Antibody recognition of a radical SAM protein

The target was a radical SAM protein from Candidatus Enterovibrio luxaltus, possibly a single domain of it: MEVKSLTLDKVQAMKEIGVTHPRFGLQTFNQEWRNNFNLTASIEQIKSASKILNDNFDYVSFDILYGMNGQSIEEMEIDLEQVISLNTSNIDIYPIDNVMT

The site was a largely helical surface mixing aliphatic, polar and charged side chains. The starting binder was an antibody Fv: VH: QVQLVQSGGGLVKPGGSLRLSCAASGFTFSKHWMSWIRQAPGKGLEWVSDIYRNSGSTEYADFVKGRLTISRDNVKNSMYLHMNSLRVEDTAVYYCARDGLGLDVWGQGTLVTVSA VL: EIVMTQSPGTLSLSPGETATLSCRASQMVEFNLLAWYQQRRGQAPRLLIYGASFRATDTPDRFRGSGSGTDFILTISRLEPEDFAVYYCQYDLVGNNTFGQGTKLEIK

Predicted complex (target, then binder):
């Protein structure tokens, strides 16, 4: 699920059909990498979407990309620290080769 | 049933410090974001700060400038606002609130008066 | 920073009438994260509407929120004496949180 496509109507529909473990694409908190991948959702939008989902579901999963050419270990650590601060129960980590478009 | 009870306000001189407390009951405190909102006498509502479910992250309004610090203790089901370097313009009623899809539970308010 | 502008500043009406309160945002309101609060004299605020149009628990059916984007409306039908209070809108985005300045609904 993309962050920008989230609406309260979709959240209610997901609950009605029995979704219990929603998952959405975050990819990275690093603004420069977000720009490089044309990821248009802002950090504020990502945090607010997480709050909406956590208020409606017990388990929310985030997707995090890694292995970008030039990505430092520090950049990866910052991304993981940020996603942990969102109180997720799961983090899905994907190598860049699997998700490049 | 669901309730937020506040304490810790009072009169303080400019440059002084206070700690406001907000005790929660009737819900699972550790699963909710919490907020502080203030209202100067005769004025509107102004957002102060948010704290995430597990104390992992906080957000502050720009006017705070490091003088106010939000914290929580999920064992004691309590949230705090640590106020330092207080100014006359910080005089307000301070509310704690549960931050769900909107601020759906409010404390009764705590008056802070900063006066020479 | 987003600015939330409410109009009118004061609205004078009689019980039984319909109130229309406006809230305008200086930027698009993401996810329709627009809330409305009622504050009666001497009381803490109370959530009425969240997500622009969803009634909070115990909000009477006569309170209806509408709008999207930058323009939002709270409509209060069949005004009761207890409805004469101050109303605030709020943009509730994590990291970007702002109340409007309020609309006072007073008895004519």
């Amino acid at each position: 699920m993309e962050v920008k496509s989230l609406t309260l109507d979709k959240v209610q529909a997901m609950k009605e059909i029995g979704v219990t473990h929603p998952r959405f694409g975050l990819q990275t908190f690093n603004q420069e990498w977000r720009n490089n991948f044309n990821l248009t959702a802002s950090i504020e939008q990502i945090k607010s979407a997480s709050k909406i989902l956590n208020d409606n579901f017990d388990y929310v999963s985030f997707d995090i990309l890694y292995g970008m050419n030039g990505q430092s270990i520090e950049e990866m650590e910052i991304d993981l620290e940020q996603v942990i601060s969102l109180n997720t129960s799961n983090i899905d980590i994907y190598p860049i080769d699997n998700v490049m478009t | 049933q669901v309730q937020l009870v506040q304490s810790g306000g009072g009169l303080v001189k400019p440059g002084g410090s206070l700690r406001l407390s907000c005790a929660a009951s009737g819900f699972t405190f550790s699963k909710h974001w919490m907020s502080w909102i203030r209202q100067a006498p005769g004025k509107g509502l102004e957002w102060v700060s948010d704290i995430y479910r597990n104390s992992g992250s906080t957000e502050y309004a720009d006017f705070v400038k490091g003088r106010l610090t939000i914290s929580r203790d999920n064992v004691k089901n309590s949230m705090y606002l640590h106020m330092n370097s207080l100014r006359v313009e910080d005089t307000a009623v301070y509310y704690c609130a549960r931050d769900g899809l909107g601020l759906d539970v409010w404390g009764q308010g705590t008056l802070v008066t900063v006066s020479a | 920073e987003i600015v939330m502008t409410q109009s009118p500043g004061t609205l004078s009406l009689s019980p039984g009438e319909t109130a229309t309160l406006s809230c305008r945002a200086s930027q698009m309101v993401e996810f329709n994260l627009l809330a409305w609060y009622q504050q009666r004299r001497g009381q803490a605020p109370r959530l009425l509407i969240y997500g622009a149009s969803f009634r909070a628990t115990d909000t009477p059916d006569r309170f209806r929120g509408s709008g999207s984007g930058t323009d939002f409306i709270l409509t209060i039908s069949r005004l009761e004496p207890e409805d004469f209070a101050v109303y605030y809108c709020q943009y509730d985005l994590v990291g970007n949180n702002t109340f409007g300045q309020g609309t006072k609904l007073e008895i004519k």

Residues are numbered sequentially along each chain, with binder residues marked heavy or light. All structures and outcomes came from computation, and none was measured.

Initially, heavy Trp33, Asp99 and Gly100 gathered around target Lys51, and heavy Glu59 paired with target Lys47. Light Phe31, Leu33, Leu93 and Val94 covered a neighboring patch that included target Ser48 and Ile52. Each candidate was made from the incumbent, the best design so far, and compared with it.

1. Heavy Tyr52→Asn + heavy Asn54→Phe ranked lower than the starting design. Both original residues had only grazed the target, around Lys47 and Ser85 to Asn87. Such marginal contacts did not explain the loss, and the candidate could not be placed reliably.

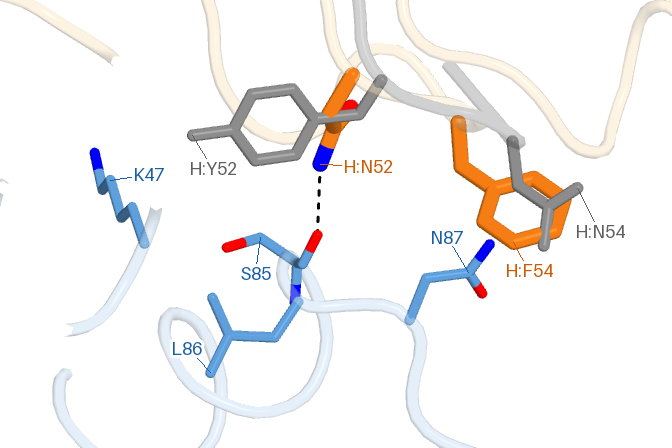
Heavy Tyr52→Asn + heavy Asn54→Phe, with old side chains gray, new ones orange, and target Lys47, Ser85, Leu86 and Asn87 blue. Dashes in these pictures mark polar contacts in a single prediction; the text counts only contacts that most of the models share.

2. Heavy Glu59→Lys + light Leu93→Ser was predicted to weaken binding. The glutamate had formed a salt bridge with target Lys47, and the leucine had rested against target Glu44 and Ser48. Charge repulsion or reduced packing may have been responsible, although the new geometry was uncertain.

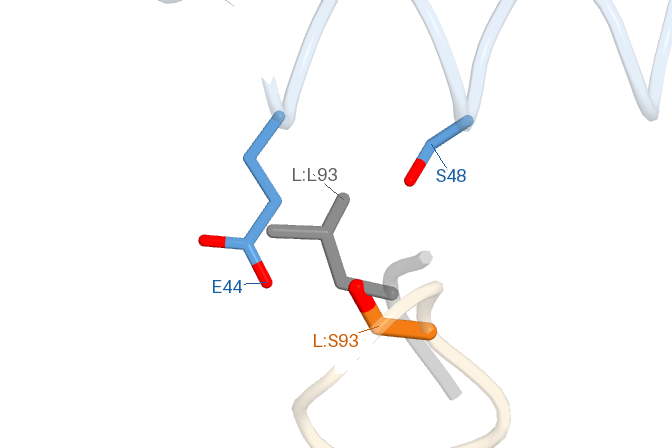
Light Leu93→Ser beside target Glu44 and Ser48.

3. Heavy Asp99→Ser + heavy Gly100→Lys ranked higher and became the incumbent. The aspartate's salt bridge and the glycine's backbone hydrogen bond to target Lys51 gave way to side-chain and backbone hydrogen bonds from the serine. The new lysine lay against target Asp55, where heavy Leu101 gained packing and a backbone hydrogen bond. Heavy Arg53 also bonded to the backbone of target Asn87. A more positive loop plausibly suited the acidic Asp55, but neither mutation was tested alone.

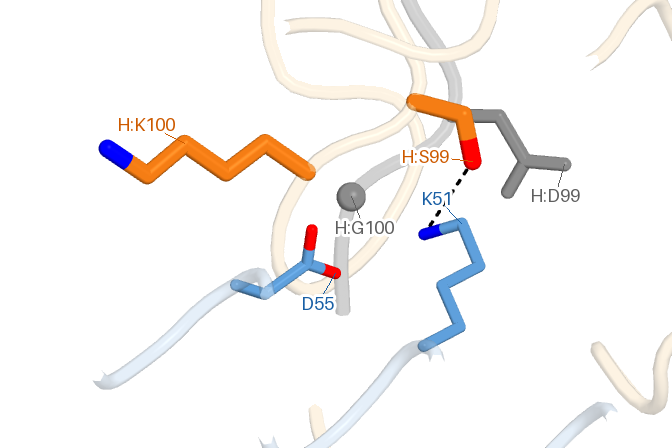
Heavy Asp99→Ser + heavy Gly100→Lys with target Lys51 and Asp55.

4. Heavy Ser99→Tyr + light Phe54→Trp produced a large predicted loss. The serine had bonded to target Lys51, and the phenylalanine had covered target Leu8 and Gln12. No dependable structure emerged, but either larger side chain might have crowded its surroundings.

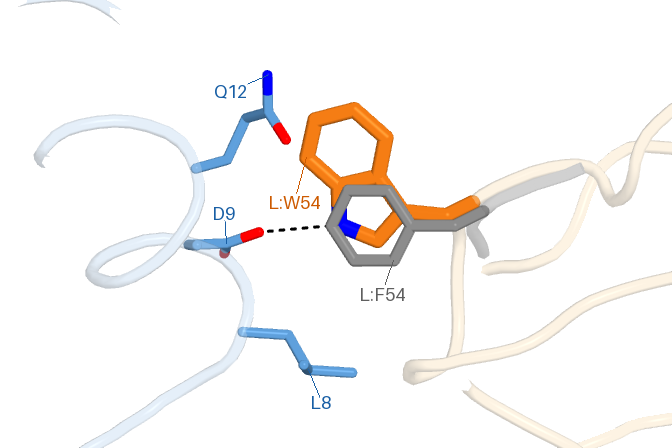
Light Phe54→Trp near target Leu8, Asp9 and Gln12.

5. Heavy Ser99→Asp + heavy Leu101→Thr + light Tyr50→Asn + light Val94→Ser underperformed in silico. The heavy residues had held target Lys51 and Asp55, the valine had spanned target Lys47, Ser48 and Lys51, and the tyrosine had brushed target Gln12. With the new contacts unresolved, no single cause could be assigned.

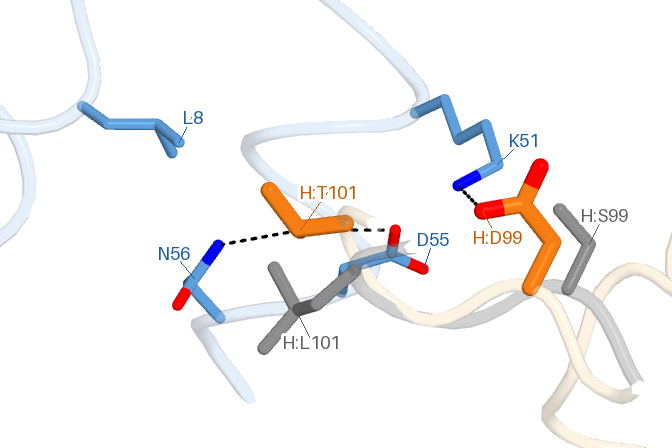
Heavy Ser99→Asp + heavy Leu101→Thr with target Leu8, Lys51, Asp55 and Asn56.

6. Light Glu30→Arg + light Phe31→Leu + light Phe54→Gly + light Gly95→Val ranked far lower. The glutamate had hydrogen-bonded to target Gln45, while the two rings had covered target Leu6, Leu8 and Ile52. Stripping away nonpolar surface may have contributed, though the candidate's placement was unreliable.

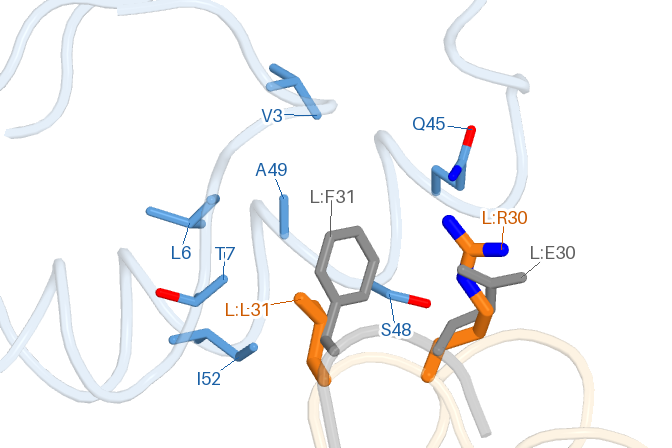
Light Glu30→Arg + light Phe31→Leu near target Leu6, Gln45, Ser48 and Ile52.

7. With heavy Tyr52→Phe + heavy Ser57→Thr + light Glu30→Arg + light Phe31→Tyr, the modelled interface deteriorated sharply. The heavy residues had adjoined target Ser85, and both light residues had met target Gln45. No clear binding mode remained. The charge reversal, or a new hydroxyl near target Leu6 and Ile52, could have been unfavorable, as could the heavy-chain changes.

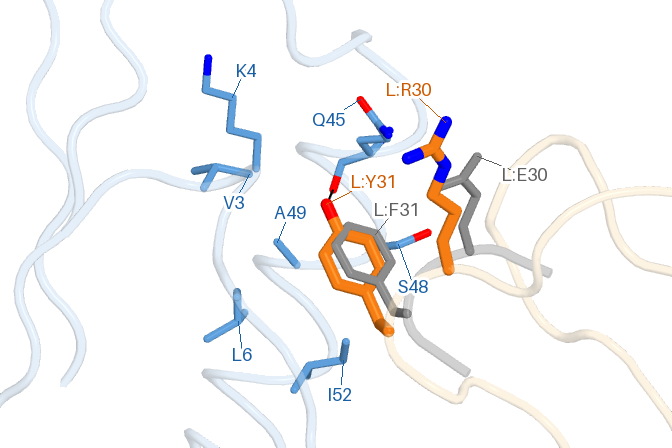
Light Glu30→Arg + light Phe31→Tyr near target Leu6, Gln45, Ser48 and Ile52.

8. Heavy Ser99→Glu + light Leu93→Asp was predicted to weaken binding greatly. Carboxylates replaced a hydrogen-bond partner of target Lys51 and a packing partner of target Ser48. Their positions were uncertain, but the cost of burying charge may have outweighed any attraction to the lysine.

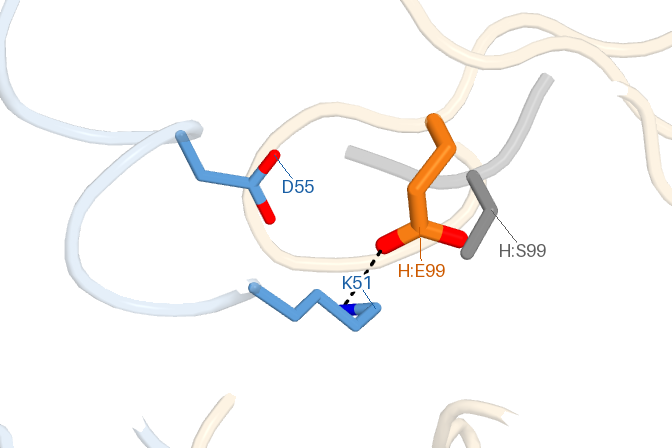
Heavy Ser99→Glu beside target Lys51 and Asp55.

9. Heavy Ser30→Ala + light Phe31→Leu + light Phe54→Pro ranked lower. Light Phe31 had reached target Leu6, Gln45, Ser48 and Ile52, whereas leucine kept only Gln45. The proline scarcely reached target Leu8, and the alanine gave up a faint contact with target Asn87. Hydrogen bonds from heavy Arg53, Ser99 and Leu101 also disappeared. New packing elsewhere, against target Leu8 and Glu44, apparently did not compensate.

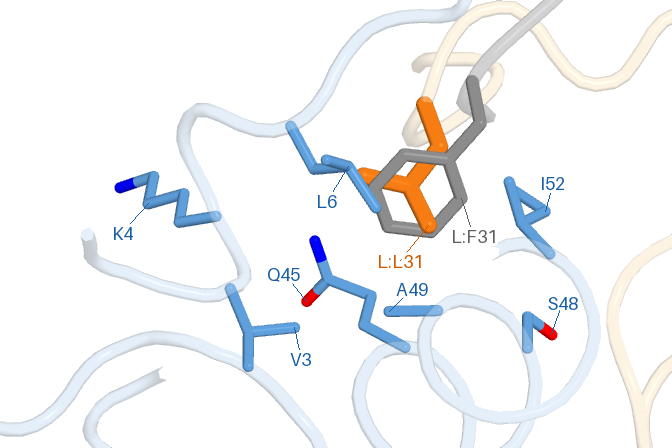
Light Phe31→Leu among target Leu6, Gln45, Ser48 and Ile52.

10. Heavy Tyr52→Arg + heavy Ser57→Ala underperformed markedly in silico. The tyrosine had leaned on target Ser85, with the serine at the edge of contact. A flexible cation may have been a poor substitute for the ring, although no trustworthy structure showed this.

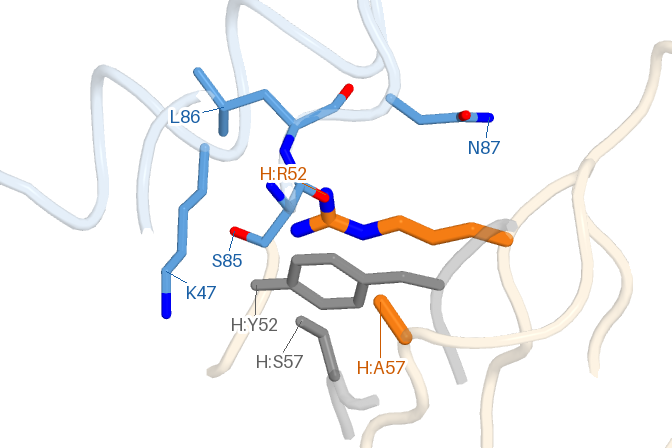
Heavy Tyr52→Arg + heavy Ser57→Ala with target Lys47, Ser85, Leu86 and Asn87.

11. Heavy Tyr52→Gln + light Val94→Thr gave a large predicted loss. The ring beside target Ser85 was again removed, along with a valine whose backbone had bonded to target Ser48. The new arrangement was undetermined. Repeated losses suggested a role for the tyrosine, but it was never changed alone.

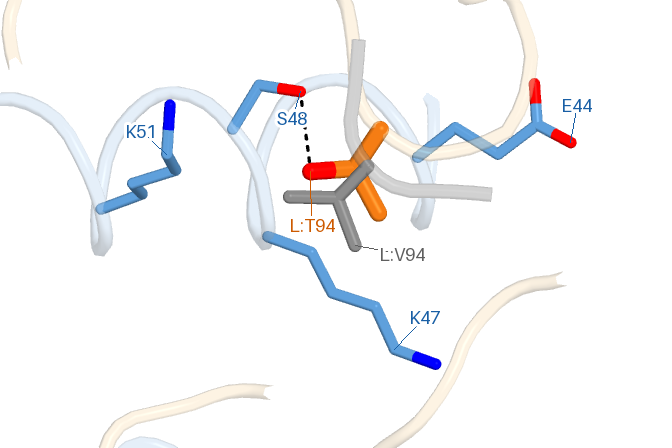
Light Val94→Thr beside target Glu44, Lys47, Ser48 and Lys51.

12. Heavy Ser99→Glu + light Val94→Ile ranked far below the incumbent. Both original residues had touched target Lys51, and both replacements were larger. Crowding there was one possibility, though the complex could not be modelled with confidence.

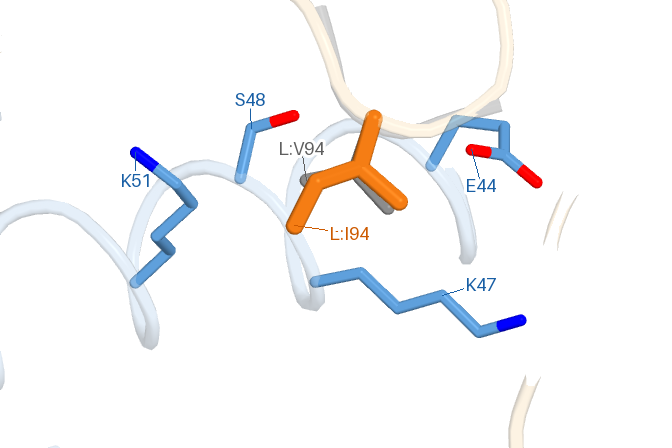
Light Val94→Ile beside target Glu44, Lys47, Ser48 and Lys51.

13. After heavy Arg53→Gln + light Phe31→Tyr + light Leu33→Val + light Val94→Lys, the modelled interface deteriorated severely. The arginine had engaged target Asn54 and Asn87, and the phenylalanine and leucine had shared target Ile52. No settled orientation was found, but the new lysine may have been repelled by the valine's former partners, target Lys47 and Lys51.

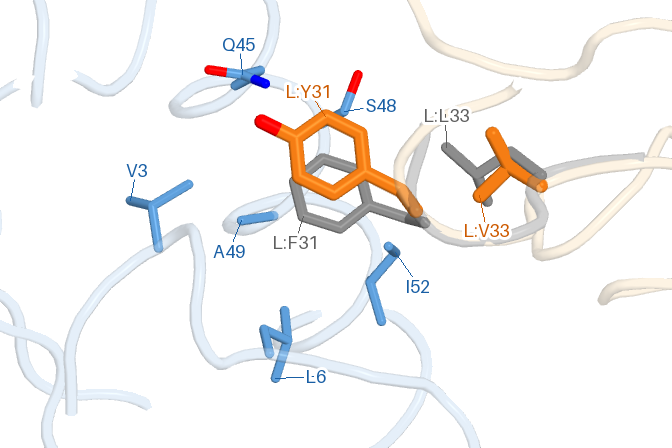
Light Phe31→Tyr + light Leu33→Val, laid onto the earlier design's pose, near target Leu6, Gln45, Ser48 and Ile52.

14. Light Leu93→Gly + light Val94→Asp was predicted to weaken binding substantially. Both residues had fitted against target Ser48. Removing one side chain and putting a short carboxylate next door probably sacrificed that packing, although the resulting contacts were unknown.

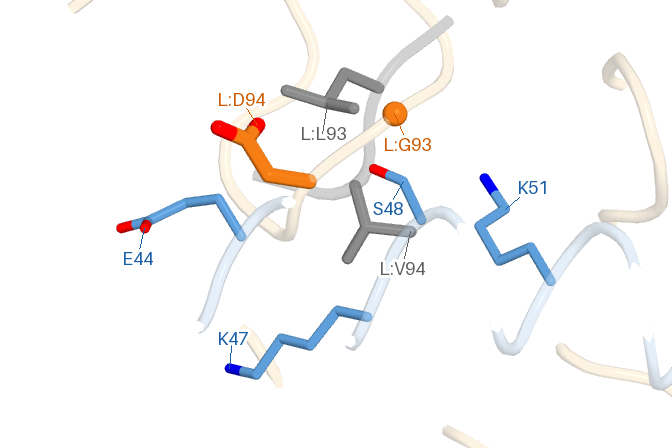
Light Leu93→Gly + light Val94→Asp with target Glu44, Lys47, Ser48 and Lys51.

15. Heavy Leu101→Asn + light Leu93→Phe + light Val94→Glu outperformed the incumbent in silico and replaced it. The asparagine kept the backbone bond to target Asp55 and added a hydrogen bond to target Asn56. The phenylalanine extended packing from target Ser48 to Glu44 and Gln45. The glutamate preserved the backbone bond to target Ser48 and lay along Glu44 and Lys47, no longer covering Lys51. Light Tyr50 and Phe54 gained packing with target Leu8 and Asp9, respectively. Together these contacts seemingly outweighed the loss of heavy Glu59's salt bridge.

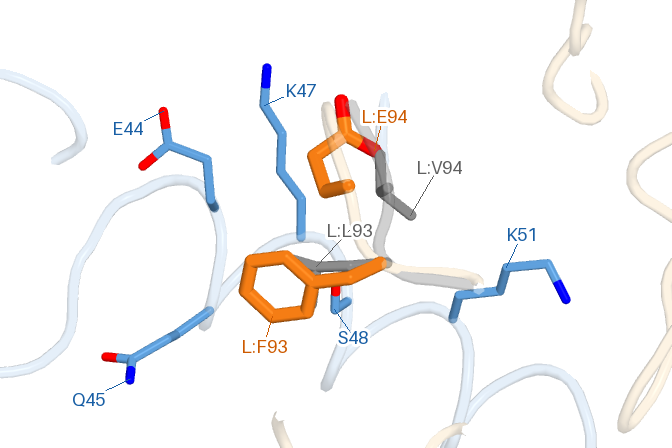
Light Leu93→Phe + light Val94→Glu with target Glu44, Gln45, Lys47, Ser48 and Lys51.

16. Heavy Arg53→Pro + heavy Ser57→Asn + light Phe31→Met + light Asn96→Gln brought a large predicted gain and was carried forward. The proline traded the arginine's contacts with target Asn54 and Asn87 for packing against target Leu86, which heavy Trp33 now also touched. Heavy Asn57 hydrogen-bonded to target Gln82 and Ser85, where serine had only skimmed the latter, and heavy Asn54 gained bonds to the backbone of target Ile84 and Ser85. The methionine retained the ring's partners except target Ser48, the glutamine made no lasting contact, and light Phe54 left target Gln12. A closer fit of the second heavy-chain loop was a plausible cause, but no mutation was isolated.

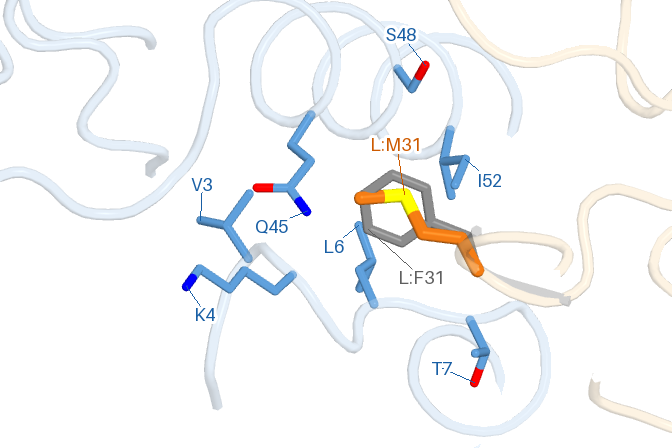
Light Phe31→Met among target Lys4, Leu6, Gln45, Ser48 and Ile52.

Candidate 16, which also carried the mutations of candidates 3 and 15, was the best overall. It ranked far above the start, with moderate confidence in its predicted interface. Its sequence was: VH: QVQLVQSGGGLVKPGGSLRLSCAASGFTFSKHWMSWIRQAPGKGLEWVSDIYPNSGNTEYADFVKGRLTISRDNVKNSMYLHMNSLRVEDTAVYYCARSKNGLDVWGQGTLVTVSA VL: EIVMTQSPGTLSLSPGETATLSCRASQMVEMNLLAWYQQRRGQAPRLLIYGASFRATDTPDRFRGSGSGTDFILTISRLEPEDFAVYYCQYDFEGQNTFGQGTKLEIK

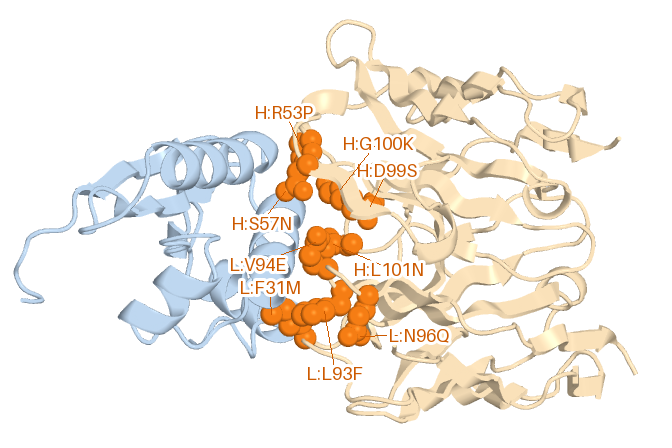
The final complex, with the target pale blue, the binder pale orange and side chains that differ from the start as orange spheres.

At the center of this site, the predictions favored heavy Trp33 over target Lys51, a small, neutral hydrogen-bonding residue at heavy 99, and lysine and asparagine at heavy 100 and 101 facing target Asp55 and Asn56. Around target Ser85 and Leu86, they favored packing from heavy Tyr52 and Pro53, supported by hydrogen bonds from heavy Asn54 and Asn57. On the light chain, they favored nonpolar Met31, Leu33 and Phe54 over target Leu6, Leu8 and Ile52, and an aromatic residue at light 93 paired with Glu94, whose backbone held target Ser48.

The disfavored combinations included bulky or acidic residues at heavy 99, replacement of heavy Tyr52 or light Phe54, arginine at light 30, leucine or tyrosine at light 31, and small or acidic residues at light 93. Because every candidate carried several mutations, these predicted preferences applied most securely to the combinations in which they appeared.